Biochemist: How does a small protein cover a helical surface that is rich in leucine and phenylalanine but edged with polar and charged groups? That is the problem for an 83-residue minibinder facing a Sigma-70 family RNA polymerase sigma factor from Bacteroidota.

The target sequence is: MAIKPLHNDDLALWQTFKKGDKKAFAKIYQLYAKPLLNYGITLKISTNLTVVEDCIQDIFLELWQSKENLSDTDSIKFYLFRSLKNKLMRTVKYDFTKHADEIEENLEALFEASFEGLIIEEENQKEQLERLEKAFGQLSQRQREVINLKYYHQFSNAQIAEMMELNYASVGNLIQKALYALRQSIHFPAHFLLFIFNFFIR

The starting binder is: MMTKEEKKELIEEILEYLKDYLDDPEVKELFEKRIELILPIEAEQFRSILNIFFSLLRDIEGFEEVAEILEEILEEKFEKIEE

Co-folded model of the target and the binder:
């Protein structure tokens, strides 16, 4: 099973945090709060953004409260992402209604972070960005998750398999299906290049 | 390692190779603005960002050849910097 190499800084940071060091805890929060928000919105694009934010706050509260009983980890990011997924799936597992306003708001939140510092001067440019947002929202949840984990968060296929509860061989196939669906949804090469660079390259 | 001017030259070269794919003027402008936002980033992260981008393109039908060329250009630029 191919996994990322052990991060010496992660293990040391994690062990220091477990001993009650508040600076280590603050560092973990600083490193991972924004990545967690990105992942949570990706997982539950139709869910009210404050629900995702509340889940993230709960995770850090629970992390601090249970710090002395936690096992060691070689990947703080993977641990936190798995925790968030589990909490979100329990919180919103029966959301059978699509809320168009919330989907649009969540896509804007994901894309706003991707376009930070970019000045949008013309209405036509704004309309093009909205088209890209809609194309991403039309992917299946599994398709959005797998390409987000692979390219935006740079997890190994082994980590993705564990996160998504898939056979390792299935991860590569799902990635290819997600990329194909995305390419079909964004026909024009210029739009595709903009989407890929803005949305998945961090 | 790599200066901001060298990064800008590389980005301009990347855009030249992608010009035939950037066929919508409004979208081309947005893409140019977005890719230029990585100029202030530290050289190793700048390299990593471009490697991920080109690797993704290499997996996409229609972009395989240009992505391979861009990967070679990126690798060559960083080899010259180390000299």
């Amino acid at each position: 099973m191919a996994i990322k190499p052990l991060h010496n800084d992660d293990l040391a940071l994690w062990q220091t945090f477990k001993k009650g060091d508040k600076k280590a805890f603050a560092k973990i929060y600083q490193l991972y709060a924004k990545p967690l928000l990105n992942y949570g919105i990706t997982l539950k694009i139709s869910t009210n953004l404050t629900v995702v934010e509340d889940c993230i706050q709960d995770i850090f509260l629970e992390l601090w409260q249970s710090k002395e009983n936690l096992s060691d980890t070689d990947s703080i990011k993977f641990y936190l992402f798995r925790s968030l997924k589990n909490k979100l799936m329990r919180t919103v597992k029966y959301d059978f209604t699509k809320h168009a306003d919330e989907i649009e708001e969540n896509l804007e939140a994901l894309f706003e972070a991707s376009f930070e510092g970019l000045i949008i001067e013309e209405e036509n440019q704004k309309e093009q960005l909205e088209r890209l947002e809609k194309a991403f929202g039309q992917l299946s949840q599994r398709q959005r998750e797998v390409i987000n984990l692979k390219y935006y968060h740079q997890f190994s296929n082994a980590q993705i398999a564990e996160m998504m509860e898939l056979n390792y061989a299935s991860v590569g196939n799902l990635i290819q299906k997600a990329l194909y669906a995305l390419r079909q949804s964004i026909h024009f090469p210029a739009h595709f290049l903009l989407f890929i660079f803005n949305f998945f390259i961090r | 390692m790599m200066t901001k001017e060298e990064k800008k030259e590389l980005i301009e070269e990347i855009l030249e190779y992608l010009k035939d794919y950037l066929d919508d003027p409004e979208v081309k402008e947005l893409f140019e603005k977005r890719i230029e936002l990585i100029l202030p980033i530290e050289a190793e992260q700048f390299r990593s960002i471009l490697n991920i981008f080109f690797s993704l393109l290499r997996d996409i039908e229609g972009f395989e050849e240009v992505a391979e060329i861009l990967e070679e250009i990126l690798e060559e630029k960083f080899e010259k910097i180390e000299e």

Structural biologist: The binder meets that surface mainly with helices 2 and 3 and the adjoining loops. Every structure and binding effect here is computed, not measured. Each mutant is made from, and compared with, the best design so far: the baseline.

Biochemist: Is R34H+I60A bad news for binding?

Structural biologist: Yes, very bad news in the prediction. R34 on helix 2 lies against target F197 and hydrogen-bonds to N198, while loop residue I60 touches target L179, R183 and F192. Both replacements are shorter and may not reach, but the mutant has no reliable pose to confirm that.

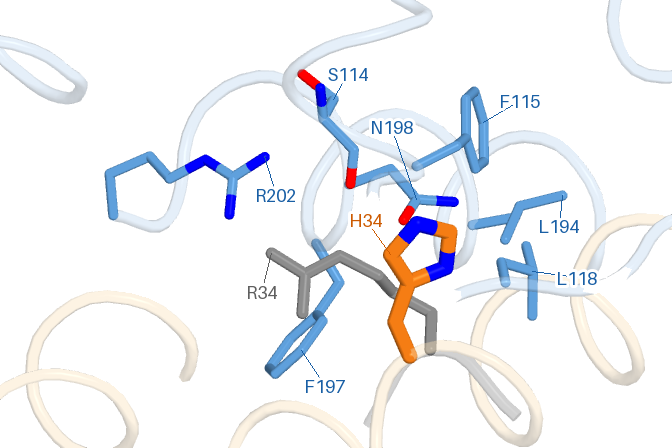
R34H overlaid on the baseline pose near target F197, N198 and R202, with the old side chain gray, the new one orange and target residues blue. Throughout, dashed lines are the polar contacts of just the one model drawn; the text goes by what most predictions agree on, which may be fewer bonds.

Biochemist: Weaker or stronger: the binder with L30S+L57M?

Structural biologist: Much weaker, as modelled, with no dependable placement. L30 on helix 2 contacts target Q125 and L194, and L57 on helix 3 meets target L193. A small, polar serine plausibly gives up hydrophobic cover, though the methionine may contribute too.

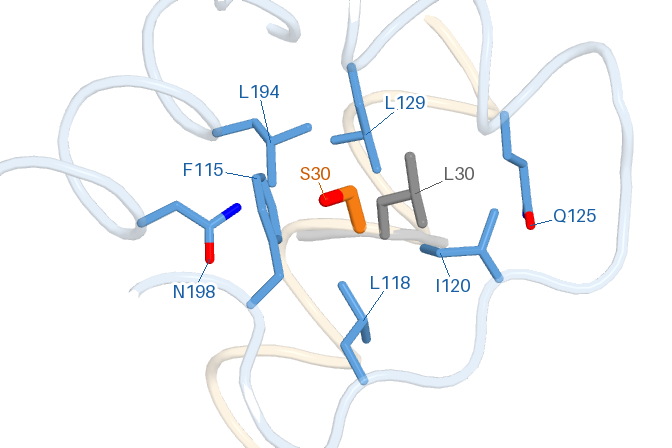
L30S overlaid on the baseline pose near target L118, Q125 and L194.

Biochemist: Does L22A+I52Q represent an improvement?

Structural biologist: No, a predicted regression. Loop residue L22 rests on target A190 and L193, and I52 on helix 3 against target Q154 and I201. Both edits reduce nonpolar surface, but with the new pose uncertain, neither can be singled out.

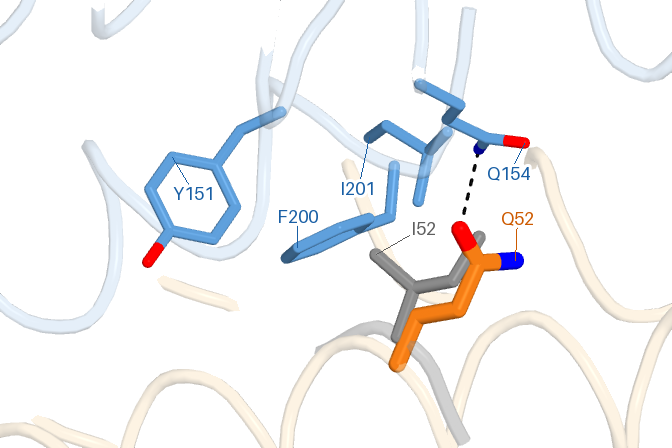
I52Q with target Y151, Q154, F200 and I201.

Biochemist: Is binding preserved, improved or reduced following V27I+I35L?

Structural biologist: Preserved, by prediction, so the baseline stays. On helix 2, I27 keeps valine's contacts with target Q128, A190, H191 and L194, and L35 still meets target F197. These positions seem to accept similar aliphatic side chains, although binder F53 loses touch with target L193.

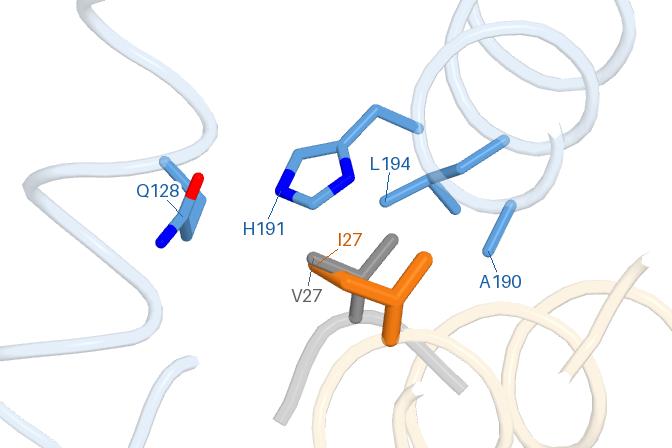
V27I with target Q128, A190, H191 and L194.

Biochemist: How would you describe the impact of L18Y+E26G?

Structural biologist: Strongly negative in the model, leaving no clear pose. L18 on helix 1 only grazes target L193. E26 on helix 2 hydrogen-bonds to target N124 but sits near the target's like-charged E122. Glycine removes both bond and repulsion and may loosen the helix, while tyrosine may crowd its surroundings.

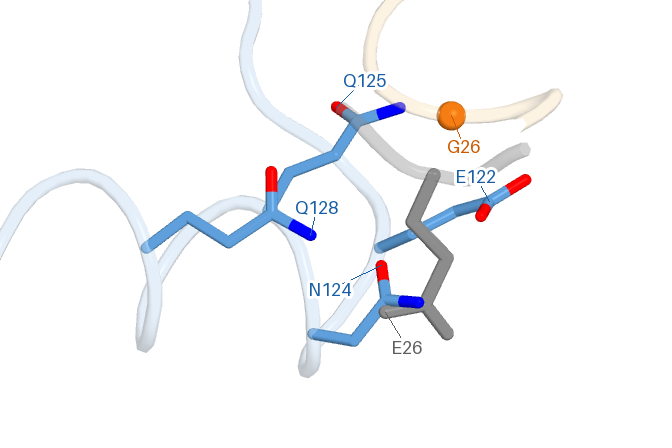
E26G with target E122, N124, Q125 and Q128.

Biochemist: Is D23G+F31Q bad news?

Structural biologist: Yes, a large predicted loss, with no settled pose. Loop residue D23 merely brushes target P189 and A190, whereas F31 on helix 2 nestles among target L193, L194 and F197. A polar amide in that greasy patch is the likelier culprit.

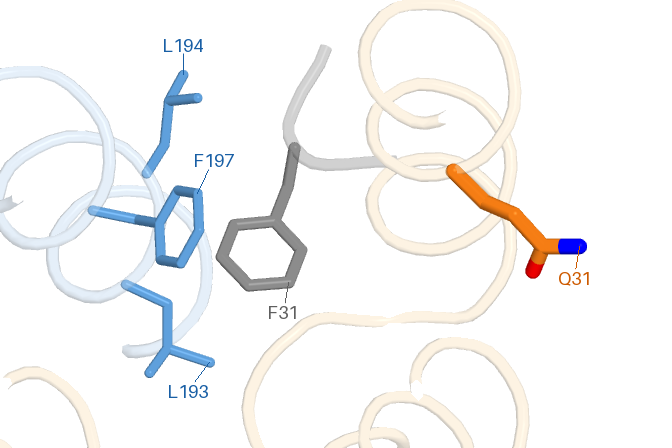
F31Q overlaid on the baseline pose near target L193, L194 and F197.

Biochemist: Weaker or stronger with I52G+L56F?

Structural biologist: Stronger, as computed, and this becomes the baseline. On helix 3, L56 touches target Y151 and I196; F56 keeps both and adds I147, L179, L182, F192 and F200. G52 gives up isoleucine's packing and only skims the target. Binder I49 and F53 gain target F200, while a few contacts elsewhere lapse. The ring appears to fill a hydrophobic pocket, perhaps with glycine making room.

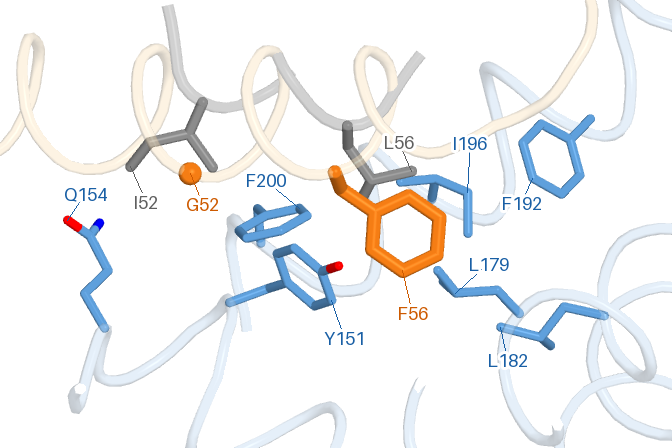
I52G+L56F with target Y151, L179, L182, F192, I196 and F200.

Biochemist: Is Y21L+D59I an improvement?

Structural biologist: No, a modelled regression, with an uncertain pose. Y21 on helix 1 lies on target P189 and makes a backbone-to-backbone hydrogen bond with target A190. D59 on helix 3 hydrogen-bonds to target Y151. Isoleucine's side chain cannot make that bond, and leucine may cover the proline less well.

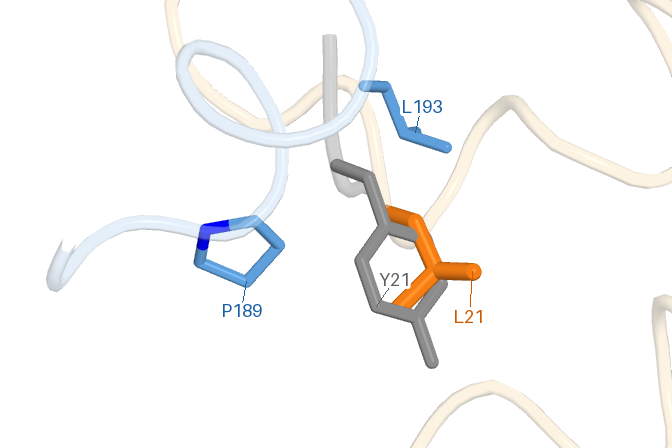
Y21L with target P189 and L193.

Biochemist: Does G52V+F53V preserve, improve or reduce binding?

Structural biologist: It sharply reduces predicted binding, and no convincing pose emerges. G52 skims target Y151, Q154 and F200, and its neighbour F53 covers target L193, I196, F197 and F200. Valine might be too short at 53, and adjacent beta-branched residues may strain helix 3.

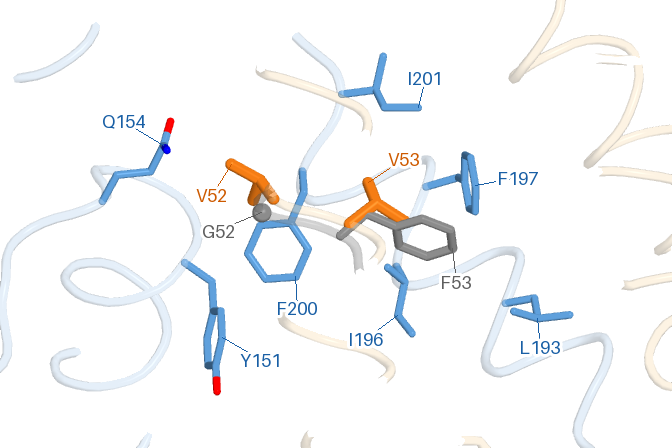
G52V+F53V with target Y151, Q154, L193, I196, F197 and F200.

Biochemist: What is the impact of I49F+F56R?

Structural biologist: Very negative, the prediction suggests, with no trustworthy placement. I49 on helix 3 meets target F197 and F200, and F56 occupies its pocket. Burying arginine's charge there is probably costly, and a ring at 49 could add crowding.

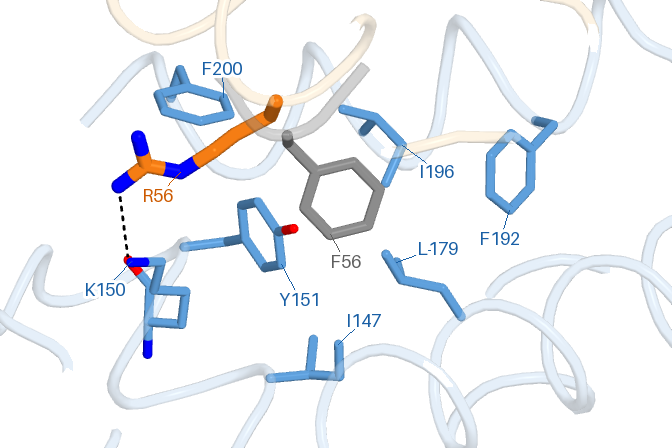
F56R with target I147, Y151, L179, F192, I196 and F200.

Biochemist: Does D24E+F56K spell bad news?

Structural biologist: Yes, computed binding is far worse and the pose unresolved. Loop residue D24 hardly reaches target A190 and H191, and glutamate keeps its charge. Suspicion falls on lysine, which, like arginine, trades the pocket-filling ring for a charged chain.

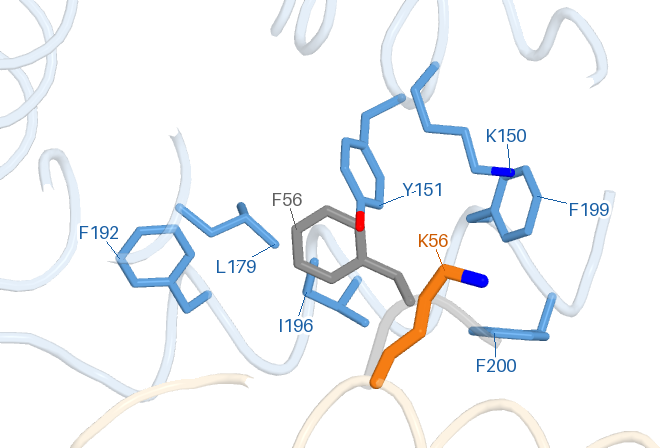
F56K with target K150, Y151, L179, F192, I196 and F200.

Biochemist: Weaker or stronger: L18K+E26Q?

Structural biologist: Far weaker in the model, without a reliable pose. In this baseline, L18 rests against target L193 and E26 remains near target E122. Glutamine should ease that repulsion, so lysine at a hydrophobic contact seems the likelier problem, though neither edit is isolated.

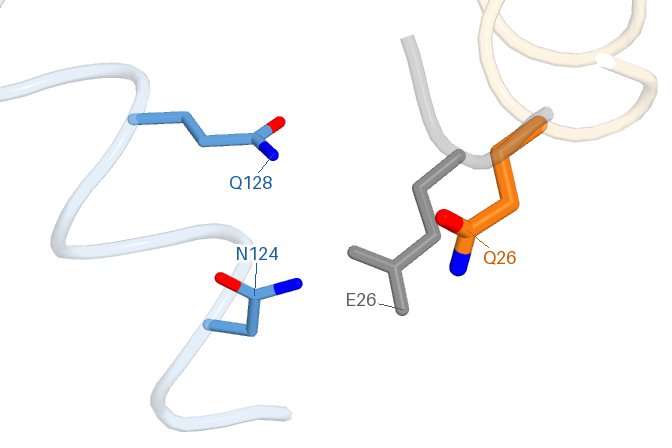
E26Q overlaid on the baseline pose near target N124 and Q128.

Biochemist: Does N51A+I60M improve binding?

Structural biologist: Yes, a predicted improvement, and both edits carry forward. I60 touches target L179 and F192; M60 also reaches L182, R183 and I186, plausibly through its longer, flexible chain. On helix 3, position 51 trades a hydrogen bond to target Q154 for contact with target I3. Binder L74 also meets I3, and binder D24 gains a hydrogen bond to target Q125.

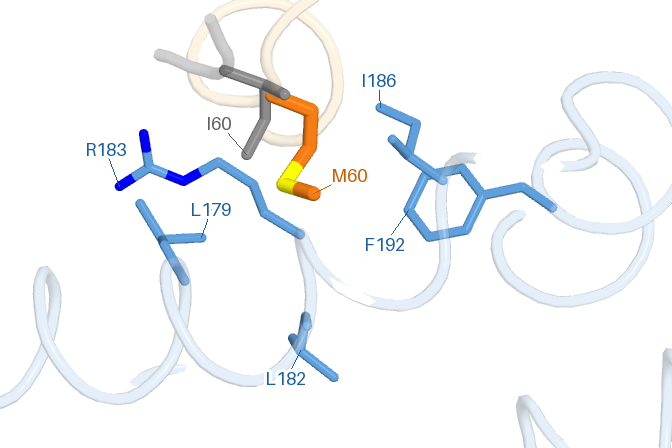
I60M with target L179, L182, R183, I186 and F192.

Biochemist: Is binding preserved, improved or reduced after I38M+F53I?

Structural biologist: Improved, as modelled, making this the baseline. M38 on helix 2 keeps target I201 but loses F197; I53 keeps target F197 and F200 but loses L193 and I196. Binder R34 and I49 also leave F197. In return, binder L18 gains target L193 and F197, and binder S55 gains target Y151. Repacking may be responsible, since the edited residues' own contacts don't explain the gain.

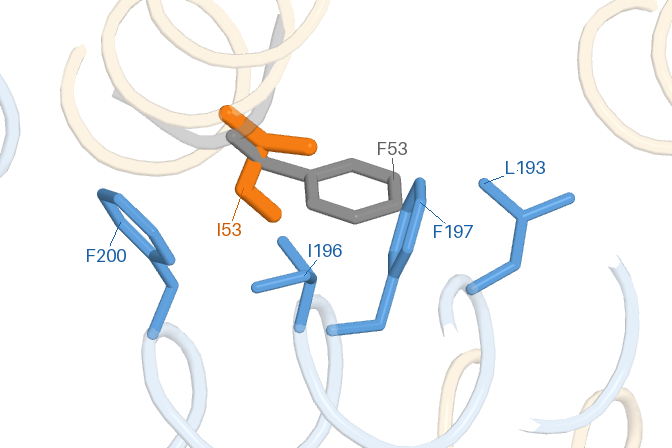
F53I with target L193, I196, F197 and F200.

Biochemist: How would you describe the effect of E61V+F78Y?

Structural biologist: Strongly negative, by prediction. Loop residue E61 lies against target R183, whereas V61 meets target F192. Position 78 on helix 4 makes no lasting contact either way. The binder shifts: its K33 gains a salt bridge to target E121, but its Y21 and L22 lose their hold on target A190, and its L18 leaves target F197. Those losses may outweigh the gains.

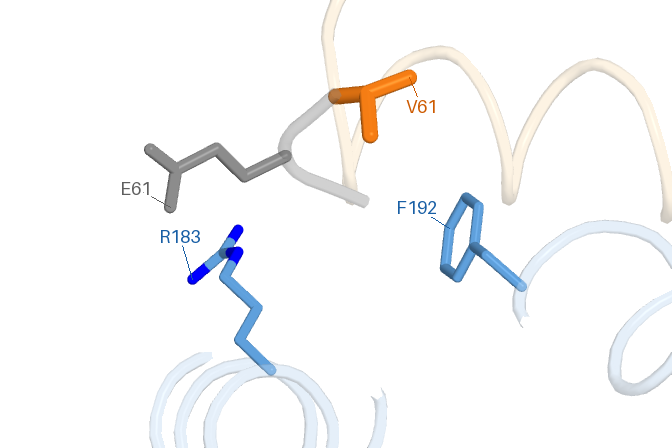
E61V with target R183 and F192.

Biochemist: Is L30M+E82T bad news?

Structural biologist: No, neither good nor bad in the model, so the baseline stands. M30 touches target L118 and L194 just as leucine does, consistent with their similar size and greasiness. Position 82 on helix 4 has no stable target contact before or after.

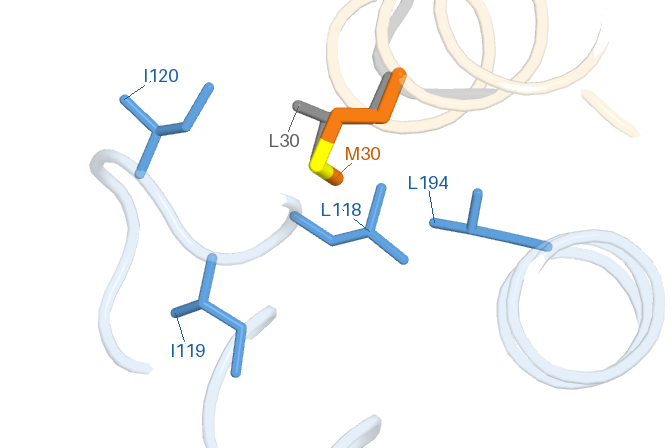
L30M with target L118, I119, I120 and L194.

Biochemist: Weaker or stronger with S55F+F63M?

Structural biologist: Much weaker, as predicted, with no clear placement. S55 on helix 3 sits against target Y151, where a ring may not fit. Loop residue F63 covers target P189, F192 and L193, which methionine may match less well. Either could be responsible.

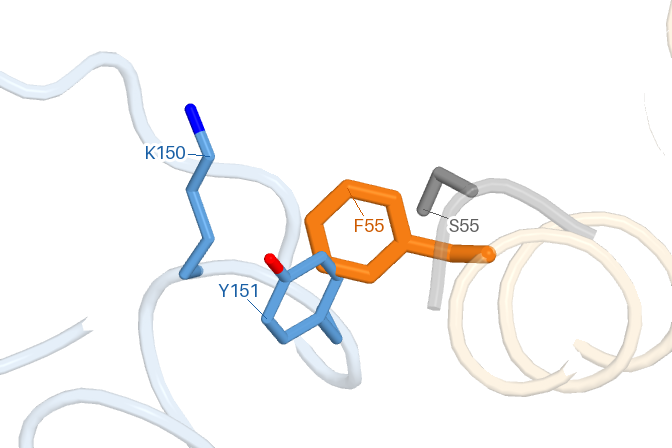
S55F overlaid on the baseline pose near target K150 and Y151.

Biochemist: Does D24Q+E82V represent an improvement?

Structural biologist: No, predicted binding is neither better nor worse, and the edits are not kept. Q24 retains the hydrogen bond to target Q125, suggesting that it needs no charge. V82 just brushes target L6, and binder S55 loses target Y151.

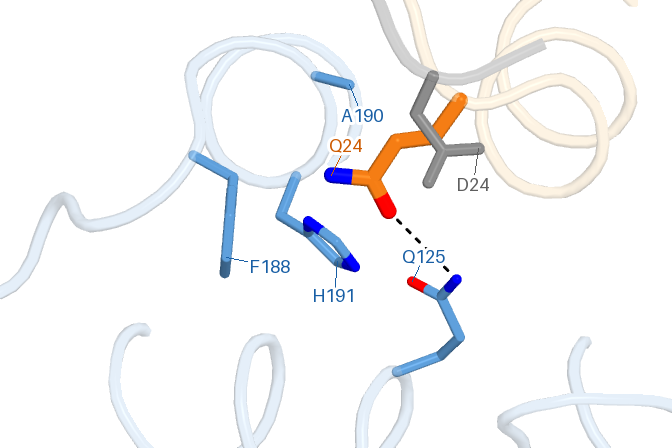
D24Q with target Q125, F188, A190 and H191.

Biochemist: Which design comes out best overall?

Structural biologist: The one carrying I38M+N51A+I52G+F53I+L56F+I60M. It is predicted to bind far better than the start, with a confidently modelled interface.

Its sequence is: MMTKEEKKELIEEILEYLKDYLDDPEVKELFEKRIELMLPIEAEQFRSILAGIFSFLRDMEGFEEVAEILEEILEEKFEKIEE

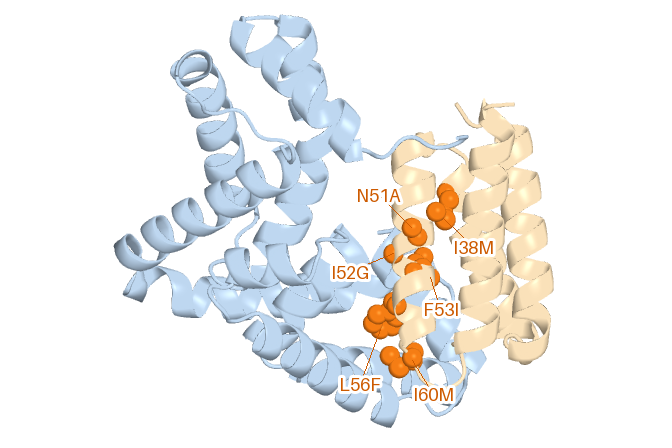
The final complex, with the target pale blue, the binder pale orange and side chains that differ from the start as orange spheres.

Biochemist: So what does this target want from a binder?

Structural biologist: The predictions favor broad hydrophobic cover, though paired edits leave individual credit uncertain. They favor phenylalanine at binder position 56, in the pocket lined by target Y151, L179, L182, F192, I196 and F200, with small residues at binder positions 51 and 52. Methionine at 60 extends the cover to target I186.

Binder positions 18, 22, 27, 30, 31, 35, 38, 49, 53, 57 and 63 supply nonpolar side chains along the target stretch from P189 to I201. Similar replacements appear tolerated at 27, 30 and 35, and 53 need not be aromatic. Around the rim, the favored design keeps hydrogen bonds from binder R34 to target N198, binder D59 to target Y151, and binder Y21's backbone to target A190.

The predictions argue most clearly against positive charge at binder position 56. More tentatively, they disfavor polar side chains at 18, 30 and 31, alanine at 60, bulk at 55, and edits that pull the binder away from target A190.